Target: two-component system LytT family response regulator, from Spirosomataceae (possibly one domain of it)

Target sequence: MNISVQSYAYPTANFKSNFYPAIYTDRKKTQIIIQDIMMLEGDGNYTYVHMINGKKILISKTLKEFCEAFKEYDFARIRKSYLINLNFLKEVNLSIEPYVTMQTGHRIEISRRRKTDFQKQLRSFKQHK

Starting minibinder: SIASLLEELYALIEDEALPEEAKENLREFVRLVREAQREGASEEEIERKARPTITLFEFQKSIMEDEQ

Everything below is computed: a structure prediction model supplied both the complexes and the interface score that decided each outcome, and no assay was run.

## Design 1: E21D + F29G + D66S

With these three replacements, predicted affinity was about level with the starting design, which remained the parent. On binder helix 2, E21 lay against the target's Y24, and D21 still did. F29, also on helix 2, had rested on the target's F19; G29, with no side chain, touched nothing steadily. On helix 3, D66 had formed a salt bridge with the target's K61, and S66 kept a hydrogen bond to it. The binder also shifted: P19 gained contact with the target's Y24 and K28, while L32 and T53 lost F19. These gains may have offset the losses, though the three edits cannot be separated.

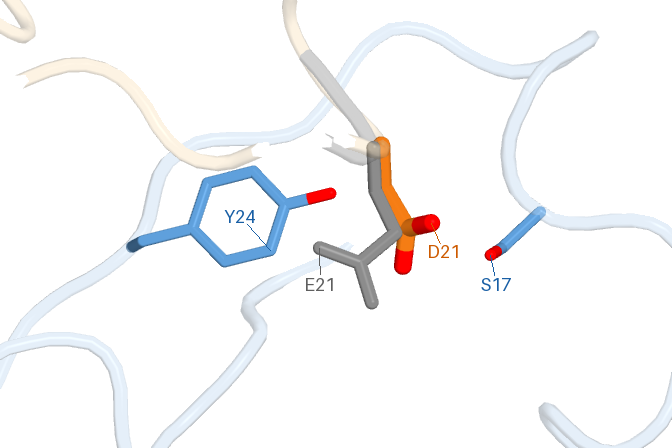
Close-up of E21D, with the old side chain gray, the new one orange and the target's S17 and Y24 blue. Only one of the repeated predictions is pictured each time, with dashes for its possible hydrogen bonds; only those that persist from model to model count as bonds in the text.

## Design 2: R48K

This single replacement left predicted affinity about the same, and R48 stayed in the parent. The residue sat on binder helix 3 without a steady target contact, and K48 had none either. Both side chains are long and positively charged, so little was likely to change. Elsewhere, the binder's N25 gained a side-chain hydrogen bond to the backbone of the target's Y20, with no clear effect on the outcome.

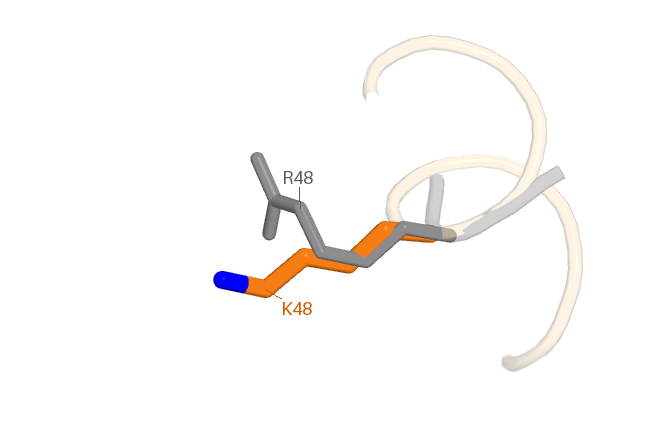
Close-up of R48K, where no target residue is close enough to be drawn.

## Design 3: K49A + L56R + F59Y

Predicted affinity was much lower with this trio, and none of it was carried forward. All three positions were on binder helix 3. In the parent, K49 had only a slight contact with the target's Y10. L56 was far more engaged, meeting P21, A22, I23, I34 and F70, and F59 met K61, E65, F66 and A69. The model gave no reliable placement for the edited binder, so its new contacts could not be read. One plausible factor was the charge that R56 brought to a mostly nonpolar group of target residues, but the shares of Y59 and A49 remained unknown.

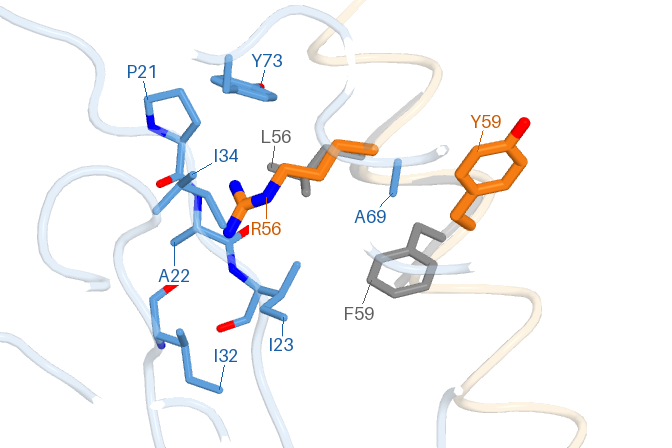
Close-up of L56R and F59Y, laid onto the parent's pose, with the target's P21, A22, I23, I32, I34, A69 and Y73 drawn.

## Design 4: Q60F + D66E

The pair brought lower predicted affinity, so the parent kept Q60 and D66. Q60, on binder helix 3, had touched the target's Y24 and used its side chain to hydrogen-bond to that residue's backbone. F60 lay against A22 and I23 instead, and a phenylalanine side chain cannot make such a hydrogen bond. E66 retained the salt bridge with the target's K61. The pose moved as well: L56 lost A22 and I23 but reached Y73, and L32 lost F19. The lost polar contact at position 60 may have contributed, but the pair was not tested apart.

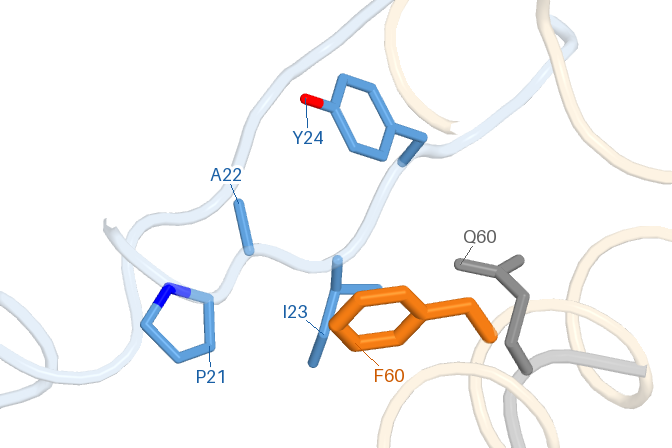
Close-up of Q60F, with the target's P21, A22, I23 and Y24 drawn.

## Design 5: F29L

Here predicted affinity barely moved, and F29 was retained. On binder helix 2, F29 had rested on the target's F19, whereas L29 met F15. Both are nonpolar side chains facing an aromatic residue, which may be why the exchange cost little. L32 also reached F15, and P19 gained Y24 and K28, while M64 gave up its contact with D26.

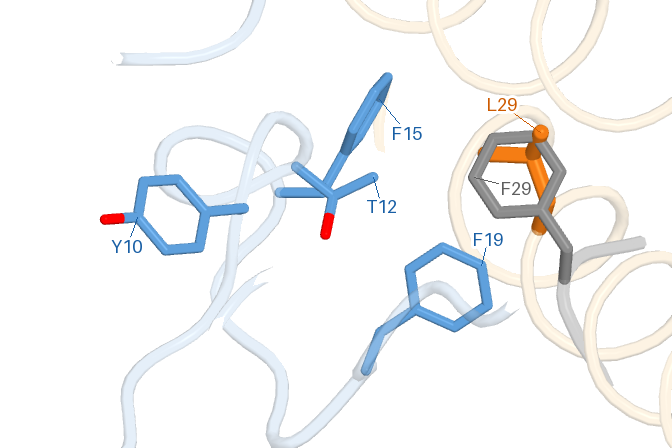
Close-up of F29L, with the target's Y10, T12, F15 and F19 drawn.

## Design 6: P52W + I63Y + D66N

Predicted affinity fell far below the parent's with these replacements, and all three were dropped. On binder helix 3, P52 had touched the target's E72 and Y73, I63 had rested on I59 and K61, and D66 had held a salt bridge with K61. No dependable pose came back for the edited binder. N66 has no charge to pair with K61, but neither had S66 in Design 1, where predicted affinity held level. The missing charge was therefore a weak explanation by itself, and the larger W52 and Y63 could not be judged separately.

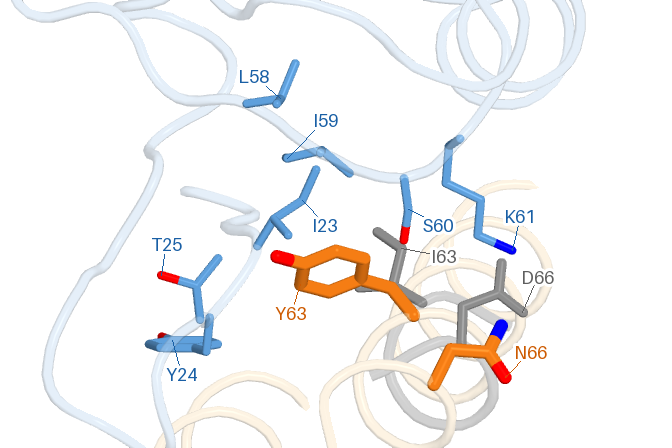
Close-up of I63Y and D66N, with the target's I23, Y24, T25, L58, I59, S60 and K61 drawn.

## Design 7: E67R

Reversing the charge at this position left predicted affinity about level, and the parent kept E67. Near the end of binder helix 3, E67 had only slight contact with the target's T25 and D26. R67 came close to the target's R27, placing two positive charges near each other. That would ordinarily be unfavorable, yet the outcome showed no clear penalty. L32 gained S17, while L56 lost A22 and I63 lost I59; these changes did not explain the result.

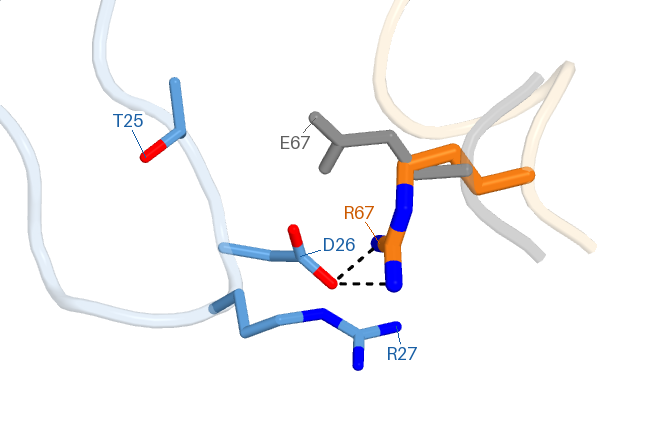
Close-up of E67R, with the target's T25, D26 and R27 drawn.

## Design 8: F59H

This lone replacement gave much lower predicted affinity, and F59 was restored. In the parent, the phenylalanine on binder helix 3 lay against the target's K61, E65, F66 and A69. Histidine is also a ring, but it is smaller and more polar. The model found no trustworthy pose with it in place. Because nothing else had been changed, the drop could be assigned to position 59, and the likeliest reason was the loss of a large nonpolar side chain.

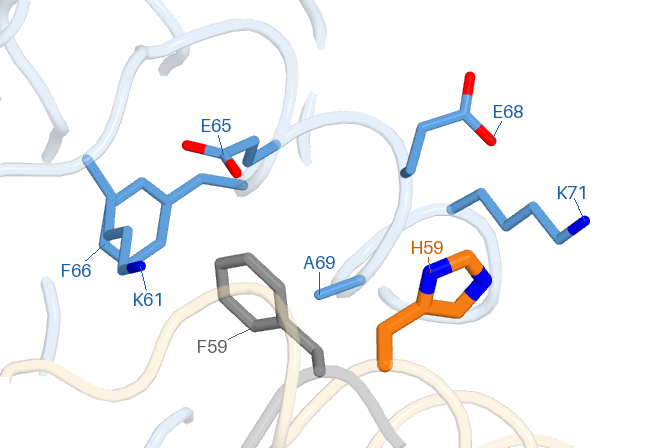
Close-up of F59H, with the target's K61, E65, F66, E68, A69 and K71 drawn.

## Design 9: F29Y + F59S

Much lower predicted affinity followed this pair, which was not kept. F29 on binder helix 2 had met the target's F19, and F59 on helix 3 had met K61, E65, F66 and A69. Neither new side chain could be placed with confidence. S59 is small and polar, so it could not have replaced the nonpolar bulk of phenylalanine. That agreed with the result for F59H, although the effect of Y29 remained hidden.

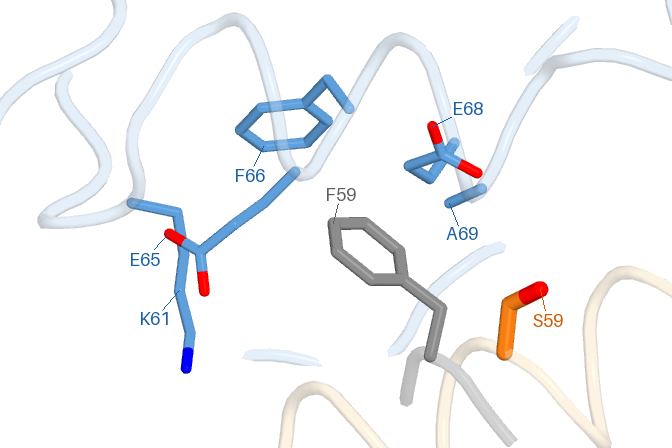
Close-up of F59S, with the target's K61, E65, F66, E68 and A69 drawn.

## Design 10: E35R + F59M + E67D

For this combination predicted affinity was lower, and the parent stood unchanged. M59 still touched the target's F66 and A69 but no longer K61 or E65. On helix 2, residue 35 had no steady target contact before or after its charge reversal, and D67 kept the same slight contacts with T25 and D26 that E67 had made. L56 lost A22 and M64 lost D26, while P19 gained Y24 and L32 gained F15. The narrower contact of M59 was a possible cause, not an isolated one.

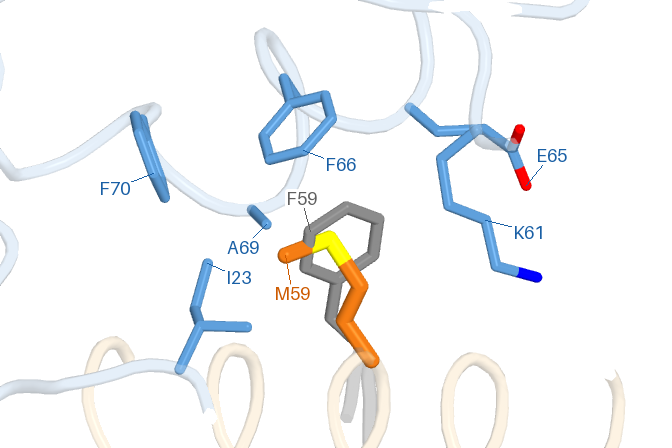
Close-up of F59M, with the target's I23, K61, E65, F66, A69 and F70 drawn.

## Design 11: E21K

Predicted affinity again stayed about level, and E21 remained in the parent. On binder helix 2, E21 had touched the target's Y24, and K21 did the same. The side chain's charge was reversed without losing that contact, suggesting that charge mattered little here. L32 additionally met F15.

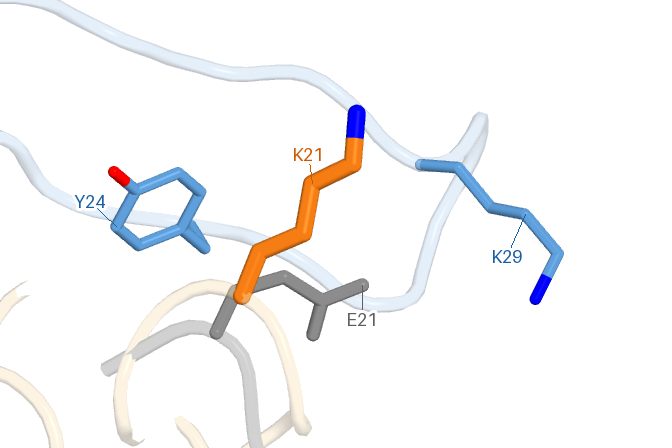
Close-up of E21K, with the target's Y24 and K29 drawn.

## Design 12: N25Q

Predicted affinity was higher with this single replacement, and Q25 entered the new parent. N25 on binder helix 2 had touched the target's F19 and Y24; the longer Q25 kept F19 but not Y24. Around it, P19 gained Y24 and K28, and L32 gained F15. In exchange, T53 lost F19, L56 lost A22 and M64 lost D26. With contacts both won and lost, the reason for the gain was not clear.

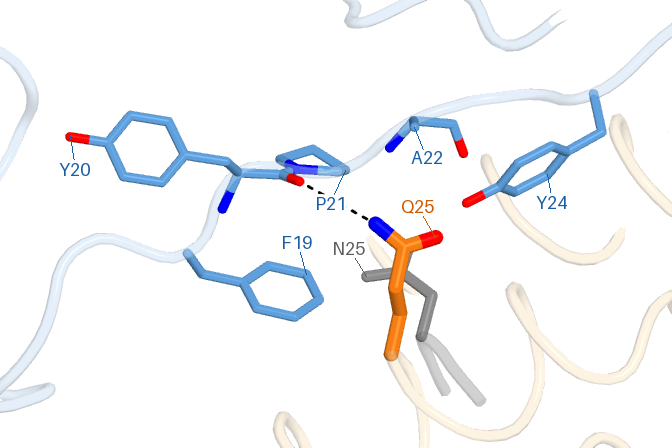
Close-up of N25Q, with the target's F19, Y20, P21, A22 and Y24 drawn.

## Design 13: Q25A + A41E + E67S

This trio had much lower predicted affinity than the Q25 parent, and all three replacements were discarded. On helix 2, Q25 had touched the target's F19, while the short A25 touched Y24. In the loop, residue 41 exchanged a slight contact with N14 for one with F15. In this parent E67 was well engaged, with side-chain hydrogen bonds to T25 and to the backbones of D26 and R27; S67 had no steady contact. Losing those bonds may have hurt, but the edits came together. P19 also lost Y24 and K28, and L56 lost F70.

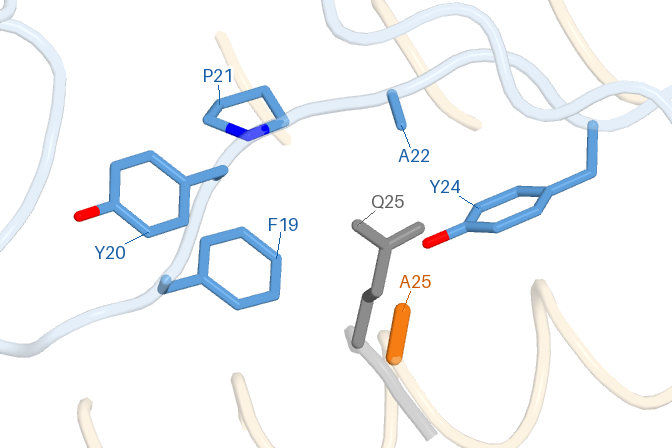
Close-up of Q25A, with the target's F19, Y20, P21, A22 and Y24 drawn.

## Design 14: M64W

Lower predicted affinity accompanied this replacement, so M64 was kept. M64 on binder helix 3 had only slight contact with the target's Y24 and K28, while W64 rested on R27. Nearby contacts also changed. Q25 exchanged F19 for P21 and a side-chain hydrogen bond to the backbone of A22, Q60 no longer lay against Y24, and P19 lost Y24 too. The bulk of tryptophan may have disturbed these neighbors.

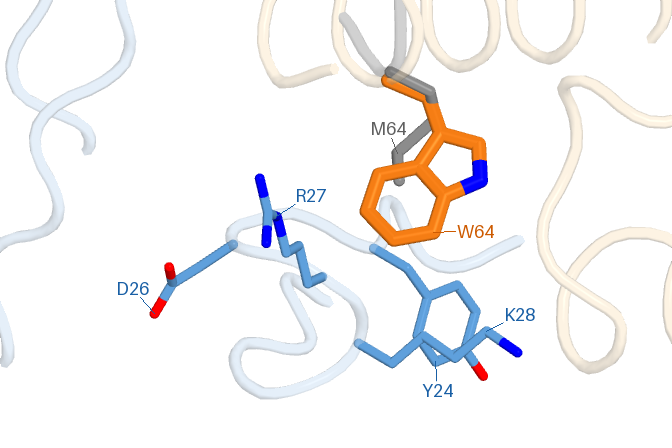
Close-up of M64W, with the target's Y24, D26, R27 and K28 drawn.

## Design 15: V33D + Q60R + M64E

Taken together, these replacements gave much lower predicted affinity, and the parent was unchanged. V33 on binder helix 2 had rested on the target's F15; D33 had no steady contact. On helix 3, R60 still touched I23 and Y24 but lost the side-chain hydrogen bond to the backbone of Y24. E64 lay against the oppositely charged K28. The pose shifted, costing P19 and E21 their contacts with Y24 and F29 its contact with F15. A charged D33 was probably a poor substitute for a nonpolar side chain facing F15, but its share could not be isolated.

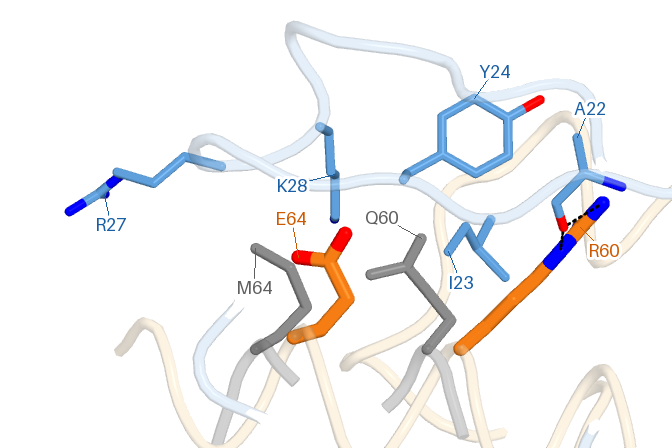
Close-up of Q60R and M64E, with the target's A22, I23, Y24, R27 and K28 drawn.

## Design 16: E21P + Q25N + P52A

Predicted affinity was higher for this set, and P21, N25 and A52 all passed into the new parent. P21 on binder helix 2 kept the contact with the target's Y24. Residue 25 returned to asparagine: N25 gave up F19 but made a side-chain hydrogen bond to the backbone of A22. On helix 3, the smaller A52 still touched E72. R48 gained E72, and M64 gained K28. The added polar contact may have helped, but the gain belonged to the set, not to any one replacement.

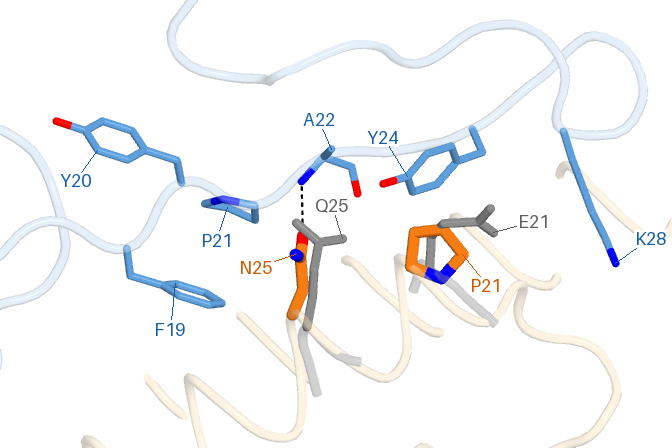
Close-up of Q25N and E21P, with the target's F19, Y20, P21, A22, Y24 and K28 drawn.

## Design 17: F29W + A52W + T53V

The result was lower predicted affinity, and the parent kept F29, A52 and T53. W29 on binder helix 2 touched the target's F15 and F19, as F29 had. On helix 3, W52 kept E72 and added Y73, while V53 lost the slight contacts T53 had made with F19 and Y73. R48 lost E72 and L56 lost I23, though I63 gained I59. Two larger aromatic side chains had not improved the prediction, and the contacts did not show which replacement was responsible.

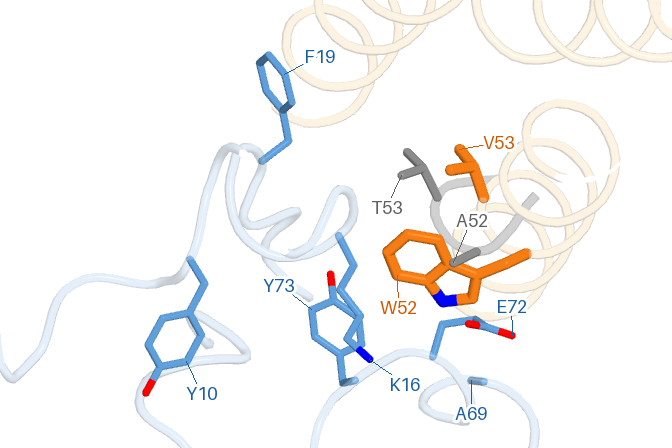
Close-up of A52W and T53V, with the target's Y10, K16, F19, A69, E72 and Y73 drawn.

## Design 18: E28Q + F29Q

Predicted affinity rose with this pair, and both glutamines joined the parent. On binder helix 2, E28 had touched the target's F19, while Q28 touched N18. F29 had rested on F15 and F19; Q29 instead lay against P21 and used its side chain to hydrogen-bond to the backbone of N18. The pose shifted, and N25 gained a backbone hydrogen bond to N18, a side-chain hydrogen bond to the backbone of Y20, and contact with A22. P19 lost K28, A22 of the binder lost Y24, and V33 lost F15. New polar contacts probably compensated for the lost aromatic one, but the two glutamines were not tested apart.

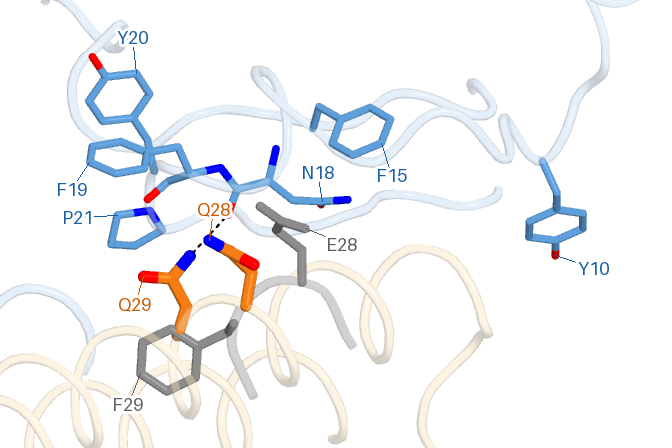
Close-up of F29Q and E28Q, with the target's Y10, F15, N18, F19, Y20 and P21 drawn.

## Design 19: R48W + L56I + E67K

Much lower predicted affinity resulted, and none of the three was retained. On binder helix 3, W48 strengthened a slight contact with the target's E72 and hydrogen-bonded to it. I56 held I34 and F70 and gained Y73, but lost P21 and I23. K67 lost every steady contact E67 had made, including side-chain hydrogen bonds to T25 and the backbone of D26. N25 also lost its backbone hydrogen bond to N18 and its contact with A22. The lost polar contacts may have outweighed the gain at W48, though no single edit could be blamed.

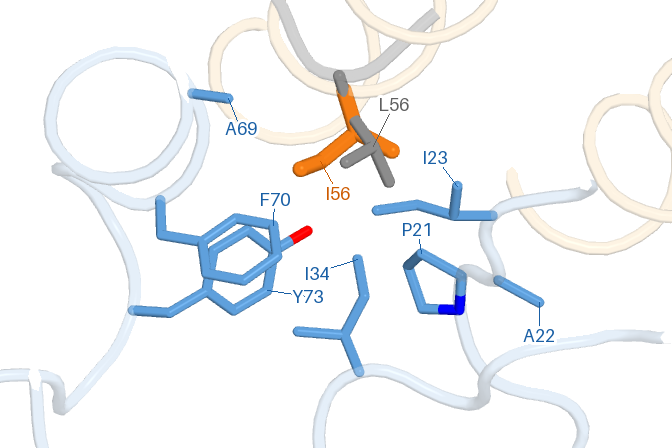
Close-up of L56I, with the target's P21, A22, I23, I34, A69, F70 and Y73 drawn.

## Final design

The parent after Design 18 was the overall best. It differed from the start by E21P + E28Q + F29Q + P52A, with asparagine again at position 25. Its predicted affinity was much higher than the starting design's, and its interface was modelled with confidence.

Final minibinder: SIASLLEELYALIEDEALPEPAKENLRQQVRLVREAQREGASEEEIERKARATITLFEFQKSIMEDEQ

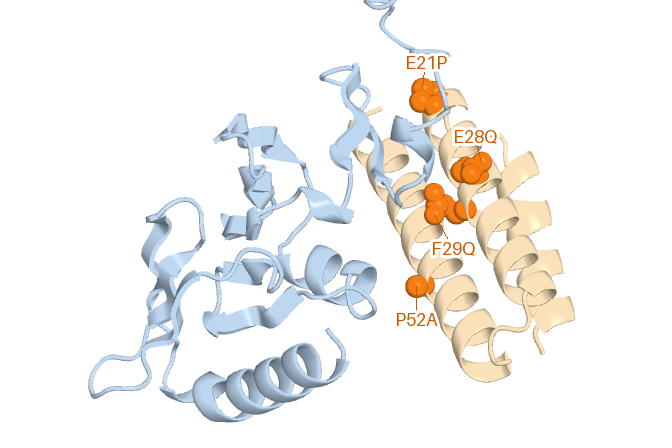
The whole final complex, with the target pale blue, the binder pale orange and the side chains that differ from the start shown as orange spheres.

## What this target wants from a binder

The predictions favored a nonpolar core on binder helix 3. F59 had the clearest support: histidine alone was much worse, and the sets containing tyrosine, serine or methionine there also fell. A large, nonpolar aromatic side chain is the best-supported choice against the target's I23, K61, E65, F66 and A69. L56 is worth keeping against P21, I23, I34 and F70, although arginine and isoleucine were tried only alongside other edits.

On binder helix 2, polar side chains suited the stretch around the target's N18 to A22. N25, Q28 and Q29 served there in the final model. Position 25 has no simple rule, since glutamine beat asparagine in one setting and asparagine returned within a better set later. Position 29 tolerated leucine, so its original aromatic ring was not essential. P21 kept contact with Y24, as aspartate and lysine had, but its own benefit was never isolated.

Q60 merits keeping for its side-chain hydrogen bond to the backbone of Y24; both sets that replaced it did worse. E67 is a sensible partner for T25 and D26, with some doubt, because arginine was tolerated in the starting design while serine and lysine fell within later sets. D66 offers a salt bridge to the target's K61, but serine there was tolerated in combination, so that charge does not look indispensable.

The predictions advise against shrinking F59 or making it more polar, and against tryptophan at M64. Tryptophan at position 52 appeared only in sets that did worse, whereas alanine belonged to a better one, so a small side chain is the safer choice there. Extra contact alone was a poor guide: several designs gained contacts and still had lower predicted affinity.